User: The target is an MliC family protein from Terasakiella sp.

Target sequence: MFKLHKHLFIVSLTLLSGACAMAQSNLTSYKCDDLAEISVQWQDDKALLQVGKTQKISLVHVRAASGARYANNQHEIWEHHGELRWTDKNGTVHLCKPTLP

Starting antibody Fv, with heavy (HC) and light (LC) chains each numbered sequentially: VH: EVQLQQSGAELVRPGASVKLSCTASGFGDTFEFMHWVKQRPEQGLEWIGRIYPKHGIKRYAPKFQDKATITADTSSNTAYLQLSSLTSEDTAVYYCTREDDDIADAVAYWGQGTTLTVSS VL: DIQMTQTTSSLSASLGDRVTISCRASQDIFKELNWYQQKPDGTVKLLIYYNSKLYSGVPSRFSGSGSGTDYSLTISNLEQEDIATYFCQQYFSGLLTFGGGTKVEIK

Predicted structure:
Amino acid sequence: MFKLHKHLFIVSLTLLSGACAMAQSNLTSYKCDDLAEISVQWQDDKALLQVGKTQKISLVHVRAASGARYANNQHEIWEHHGELRWTDKNGTVHLCKPTLP
Amino acid sequence: EVQLQQSGAELVRPGASVKLSCTASGFGDTFEFMHWVKQRPEQGLEWIGRIYPKHGIKRYAPKFQDKATITADTSSNTAYLQLSSLTSEDTAVYYCTREDDDIADAVAYWGQGTTLTVSS
Amino acid sequence: DIQMTQTTSSLSASLGDRVTISCRASQDIFKELNWYQQKPDGTVKLLIYYNSKLYSGVPSRFSGSGSGTDYSLTISNLEQEDIATYFCQQYFSGLLTFGGGTKVEIK
Repeated sequence: MFKLHKHLFIVSLTLLSGACAMAQSNLTSYKCDDLAEISVQWQDDKALLQVGKTQKISLVHVRAASGARYANNQHEIWEHHGELRWTDKNGTVHLCKPTLP
Repeated sequence: EVQLQQSGAELVRPGASVKLSCTASGFGDTFEFMHWVKQRPEQGLEWIGRIYPKHGIKRYAPKFQDKATITADTSSNTAYLQLSSLTSEDTAVYYCTREDDDIADAVAYWGQGTTLTVSS
Repeated sequence: DIQMTQTTSSLSASLGDRVTISCRASQDIFKELNWYQQKPDGTVKLLIYYNSKLYSGVPSRFSGSGSGTDYSLTISNLEQEDIATYFCQQYFSGLLTFGGGTKVEIK
């Protein structure tokens, strides 16, 4: 937590590295294994998923044994160790890695 | 002790609808992901879908999306499975299940099953 | 959908035998697989989670192994109470699917 924040304490204090309950970045961009580009805007009890430049999709936080899991009736994302698993409305799983800002 | 108590057997005619219930007890104040599973006679287990009662979020297997409706009542710790436009293919035992608190998508707790018979 | 295939629908073994039940996924599921036991009376219990982890209260004669698309459940010393049908189940996709089941009988 604080040791991860000290080199980003100015405008970019929000660290990567997936800090647990505290938001380190409001927005993370990903490239998926099928070359899809997505972004997630992280909030406390929800996440906003955007596929490409489409309308943002609201997901709510759900319990998980590890990592951060968010879902709605059609989409699910599960972030673990900085990588993201996205299950789309068709049940297709996309394995996504963050892109550098 | 944790329990999932399901409603009793149902005998219904084709074209009707039915609503099955499952009441959870012994889980403290947590009413987490509840799942429904179908098993036709002499066949395997089929996942129907799940609900997260706290937020009402539900997800279905594709083949059940137009057949099943899952709802929940957090005040009574009860989950429901409604099946519409019943046919003989809906004759099955239906299990409600709950995930273990520490293991996502591992349905560790199973109800006793409810037998649904669709017969003319 | 991720299909789970248990090619052997039924097998017979003697008490004390080592029994292995196979399960194949249609794609890599990264060990996100569980094993369940269904007794003849319909009672279902979780045996193994995350491929190889023994669920609380399950006898140590049960073990799971595998990776990629190929997984197995082993009963090291078959007992009378192990007469049941065994199902694998993936949770990698979040849309759960079960294998067709393998019925174990005592010959």

Expert: All structures and binding outcomes here are computer predictions, not measurements.

User: Would HC D101Y tighten or loosen the grip on the target?

Expert: Tighten it, the predictions say, so this becomes the working design. Aspartate makes a salt bridge and backbone hydrogen bond with target R63; tyrosine instead rests against R63 and A64. HC E99 also gains a salt bridge to target R69, and HC D105 engages A65, so better seating of the whole loop may explain the gain.

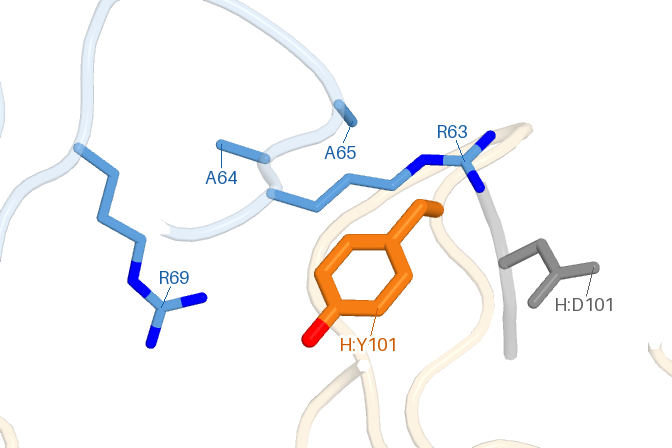
HC D101Y near target R63, A64, A65 and R69, with the old side chain gray, the new orange and the target blue. The close-ups each come from a single predicted structure, whose polar contacts are dashed; some don't hold up in repeat predictions, and the text doesn't count them.

User: Can HC R59K and D102S with LC F30M be regarded as beneficial?

Expert: No, they are predicted to be highly detrimental. Lysine loses arginine's hydrogen bonds to the target backbone at Q74, D88 and K89, serine drops a salt bridge to R63, and methionine only grazes target L95, where phenylalanine packed. Any of these could contribute.

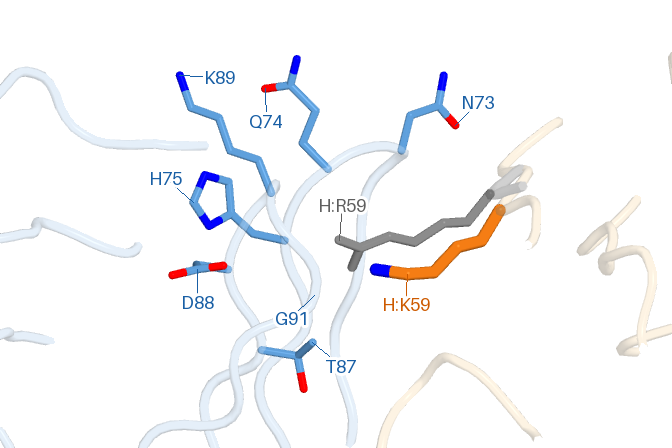
HC R59K near target Q74, D88 and K89.

User: If we make HC Y52A and R59K with LC G94A, do we lose affinity?

Expert: Yes, predicted affinity falls. HC A52 gives up tyrosine's contacts with target V62 and R63, and lysine, with fewer hydrogen-bond donors than arginine, bonds only to Q74. LC A94 gains contacts with target E76 and T87, apparently too little to compensate.

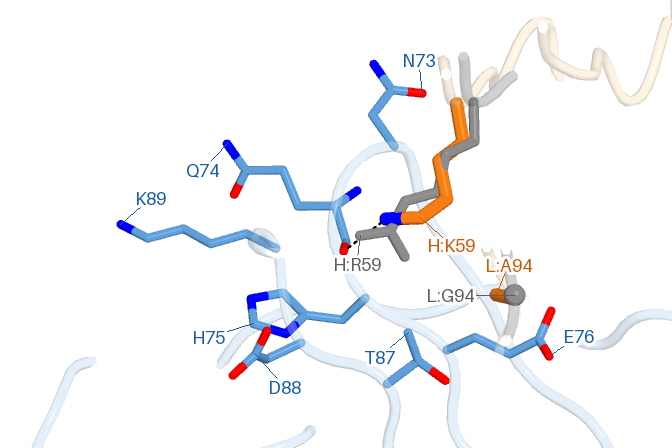
HC R59K and LC G94A near target Q74, E76, T87 and D88.

User: Would HC I57Y likely compromise the hold on the target?

Expert: Yes, the modelled hold weakens. Isoleucine fits against target V60, A71 and N72. Tyrosine misses A71, and HC Y52 loses its hydrogen bond to target R63, suggesting the ring is too bulky.

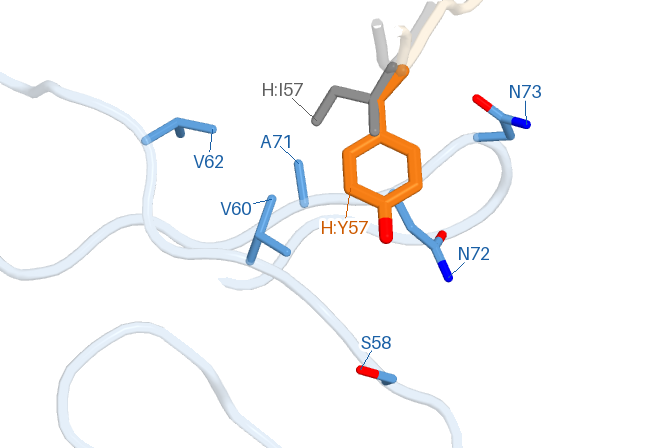
HC I57Y near target V60, A71 and N72.

User: In what direction, if any, would HC F31D with LC E32Y move binding?

Expert: Upward, as computed, and both join the working design. LC Y32 trades a salt bridge for packing against target R85, plausibly because aromatic rings suit arginine's flat end. HC D31 brushes target R63, where phenylalanine had no stable contact. HC Y101 and D105 add hydrogen bonds to target A65 and S66, respectively. Neither change can be credited alone.

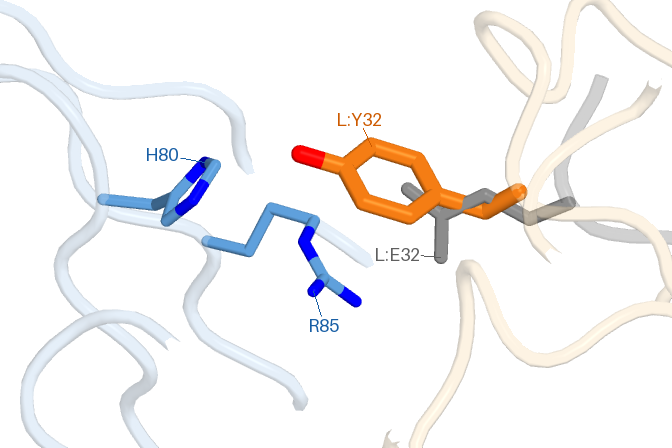
LC E32Y near target H80 and R85.

User: Would HC D105Q with LC F92Y tighten or loosen the grip?

Expert: Loosen it, by prediction. Aspartate hydrogen-bonds to the target's A65 and S66 loop; the longer, neutral glutamine bonds to E76 instead, and HC Y101 also loses contacts with that loop. LC Y92 keeps target R85 and V93 but misses L95.

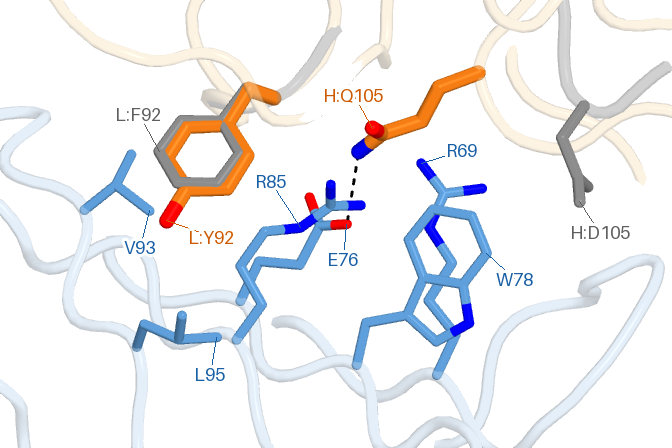
HC D105Q and LC F92Y near target E76, W78, R85, V93 and L95, with the old binder overlaid on the new pose.

User: Does LC Y91M benefit engagement of the target?

Expert: No, it is predicted to be inconsequential, and the working design stands. A backbone hydrogen bond to target R85 disappears, as do HC Y101's contacts with A64 and A65. The contacts don't explain why this costs so little.

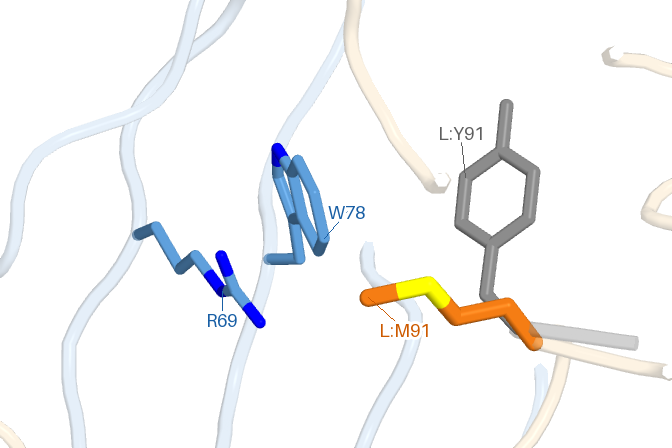
LC Y91M near target R69 and W78.

User: Do we lose affinity with HC G56D?

Expert: No, predicted affinity is kept, though the change isn't adopted. Both residues merely skim target N73, so the added charge probably has little to interact with.

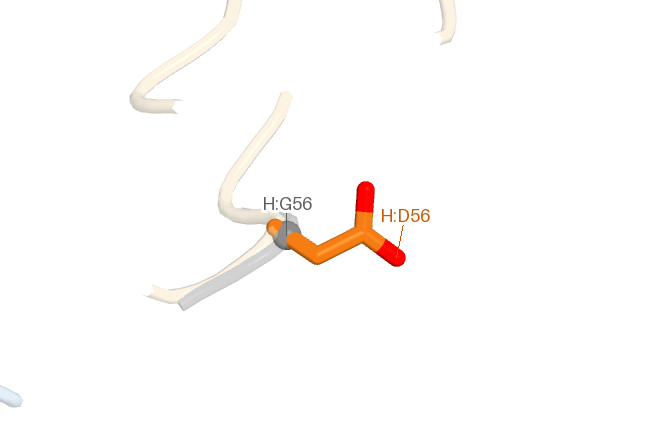
HC G56D, with no target residue near enough to draw.

User: Would HC I57R with D105N compromise the hold?

Expert: Yes, severely in the prediction, which yields no reliable binding arrangement. Arginine may fit poorly by the nonpolar target V60 and A71, and asparagine removes the charge that faced A65 and S66, but neither effect is isolated.

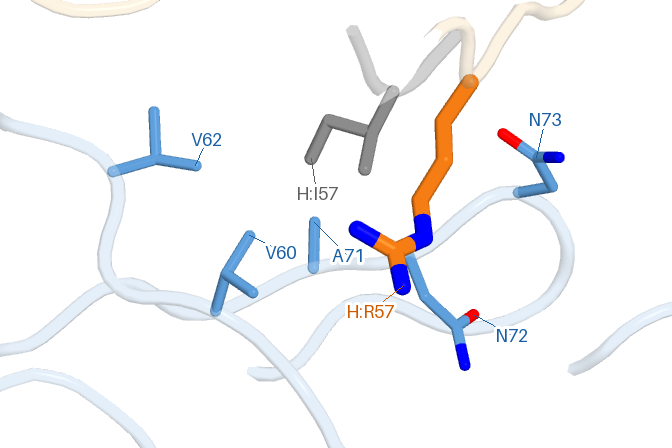
HC I57R near target V60, A71 and N72.

User: Which way, if any, would HC D29I with LC Y32E move binding?

Expert: Sharply downward, as modelled. Neither residue at HC 29 makes lasting contact. LC E32 restores the salt bridge to target R85, but the hydrogen bonds to A65 and S66 that arrived with tyrosine vanish. This suggests the ring serves better, though D29I may contribute.

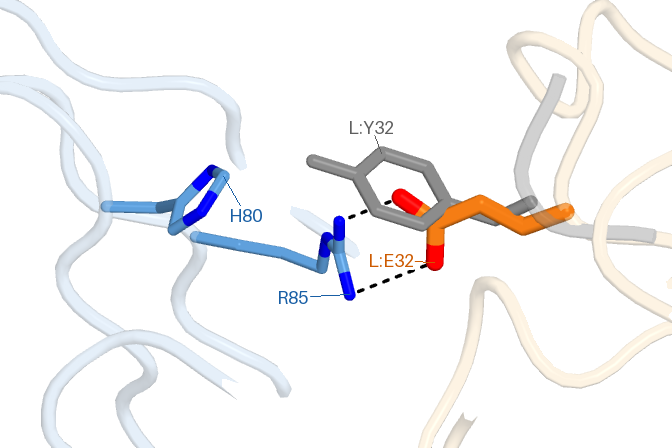
LC Y32E near target H80 and R85.

User: Would HC H55Y, I57V and K58T tighten or loosen the grip?

Expert: The predicted grip tightens, and all three enter the working design. HC Y55 still packs against target V60 but loses histidine's hydrogen bond to H61. The smaller V57 keeps target A71 and N72 while releasing V60, and T58 retains the backbone bond to N73. With no contacts added, the reason is unclear.

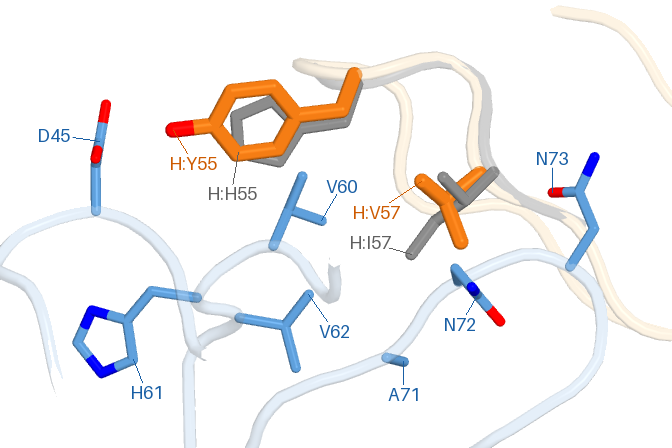
HC I57V and H55Y near target V60, H61, A71 and N72.

User: Can HC Y55V and T58N with LC F92K be considered beneficial?

Expert: No, they are computed to be very damaging, leaving no trustworthy placement. The rings that covered target V60 and the R85, V93 and L95 patch are gone, and lysine may repel R85. The role of T58N is unknown.

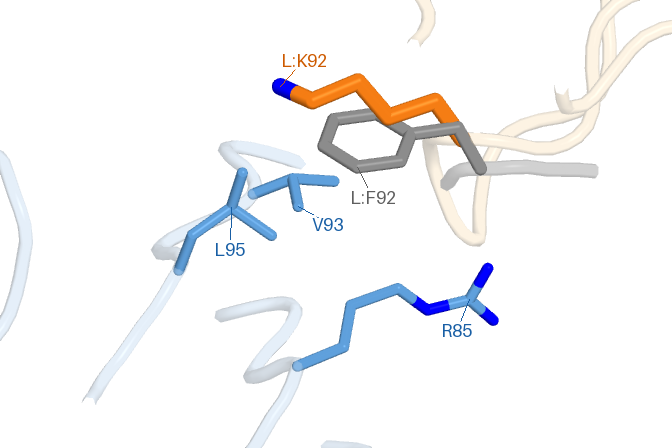
LC F92K near target R85, V93 and L95.

User: If we make HC V57W, do we lose affinity?

Expert: Yes, predicted affinity falls steeply. Tryptophan adds contacts with target V60 and N73, but the binder shifts, and HC Y52 and R59 lose hydrogen bonds to target R63 and D88. Its bulk probably displaces those neighbors.

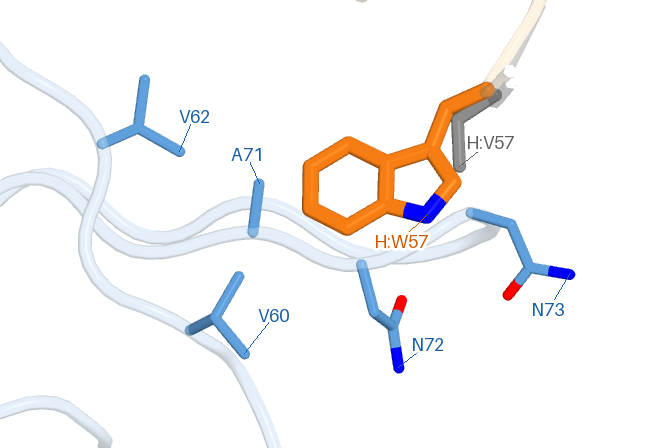
HC V57W near target V60, A71, N72 and N73, with the old binder overlaid on the new pose.

User: Would HC E99G with LC Y32F compromise the hold?

Expert: Unlikely; the modelled hold stays about the same, and the working design is unchanged. Glycine loses the salt bridge to target R69, while phenylalanine packs against R85 without tyrosine's hydrogen bond. Both polar links seem dispensable.

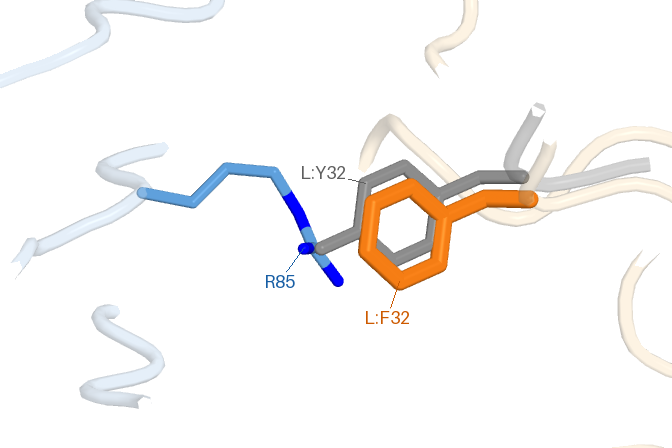
LC Y32F beside target R85.

User: In what direction would HC Y52F with LC F92W and S93G move binding?

Expert: Downward, by prediction. HC F52 packs against target V62 and R63 but loses tyrosine's hydrogen bond to R63's backbone. LC W92 keeps phenylalanine's contacts, and LC 93 stays marginal. The missing hydroxyl is a plausible cause, though not isolated.

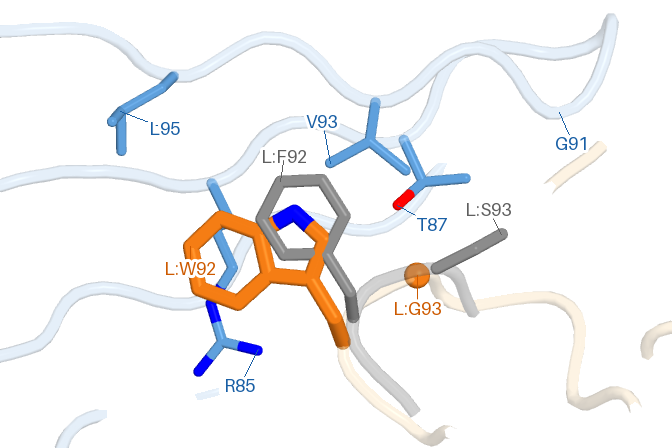
LC F92W and S93G near target R85, T87, V93 and L95.

User: Would HC V57L with R59L tighten or loosen the grip?

Expert: Loosen it greatly, the predictions say. HC L57 swaps target A71 for V60, while L59, whose side chain cannot hydrogen-bond, loses Q74 and D88. Every variant replacing this arginine fares worse, though always alongside other changes.

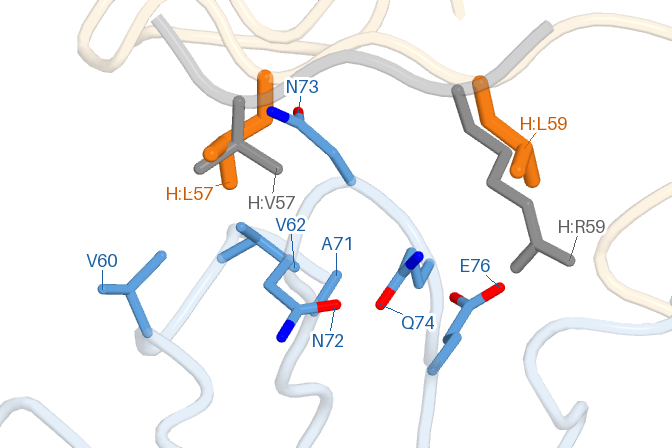
HC V57L and R59L near target V60, A71, N72 and Q74.

User: Is HC Y55I with LC F92R beneficial?

Expert: No, it is predicted to be strongly detrimental, with no dependable bound structure. Again the ring over target V60 is removed and a positive charge is introduced near R85; either could be responsible.

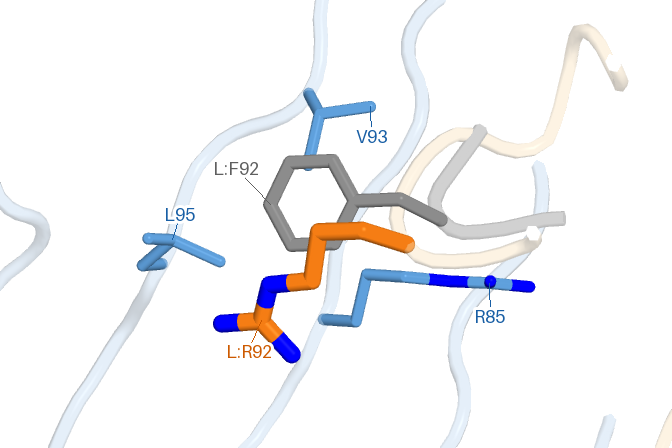
LC F92R near target R85, V93 and L95.

User: If we make HC D29N, Y52D and Y55L, do we lose affinity?

Expert: Yes, computed affinity drops. HC D29 forms a salt bridge with target R63 in the working design, which asparagine loses. HC D52 scarcely reaches target V62 and loses the bond to R63. HC L55 still packs against V60, so the other two changes look likelier causes.

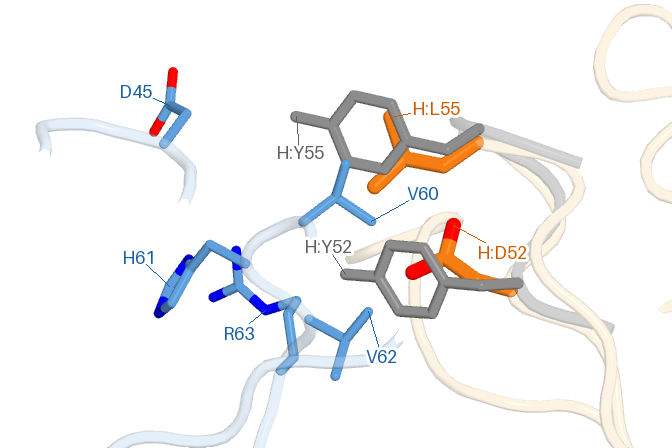
HC Y55L and Y52D near target V60, V62 and R63.

User: Which design comes out best?

Expert: The one carrying HC F31D, H55Y, I57V, K58T and D101Y with LC E32Y. It is predicted to bind far better than the start, with a confidently modelled interface.

Its sequence: VH: EVQLQQSGAELVRPGASVKLSCTASGFGDTDEFMHWVKQRPEQGLEWIGRIYPKYGVTRYAPKFQDKATITADTSSNTAYLQLSSLTSEDTAVYYCTREDYDIADAVAYWGQGTTLTVSS VL: DIQMTQTTSSLSASLGDRVTISCRASQDIFKYLNWYQQKPDGTVKLLIYYNSKLYSGVPSRFSGSGSGTDYSLTISNLEQEDIATYFCQQYFSGLLTFGGGTKVEIK

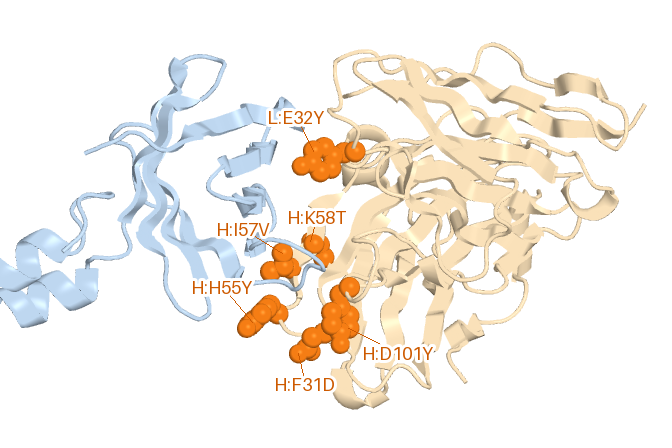
The final complex, with the target pale blue, the binder pale orange and side chains differing from the start as orange spheres.

User: What does this target want from a binder?

Expert: The predictions favor aromatic rings against two target arginines: HC Y101 on R63, and tyrosine or phenylalanine at LC 32 on R85. LC F92 covers target R85, V93 and L95, while HC Y52 and Y55 cover V62 and V60. HC 57 suits a compact, branched side chain beside target A71 and N72.

They also favor hydrogen bonds to the target backbone, from HC R59 to Q74 and D88, HC D105 to A65 and S66, and HC Y52 to R63. HC G56, HC E99 and LC Y91 appear more tolerant.

Avoid bulk at HC 57 and, less certainly because those changes came in groups, charged residues at LC 32, positive ones at LC 92, and replacing HC Y52, R59 or D105.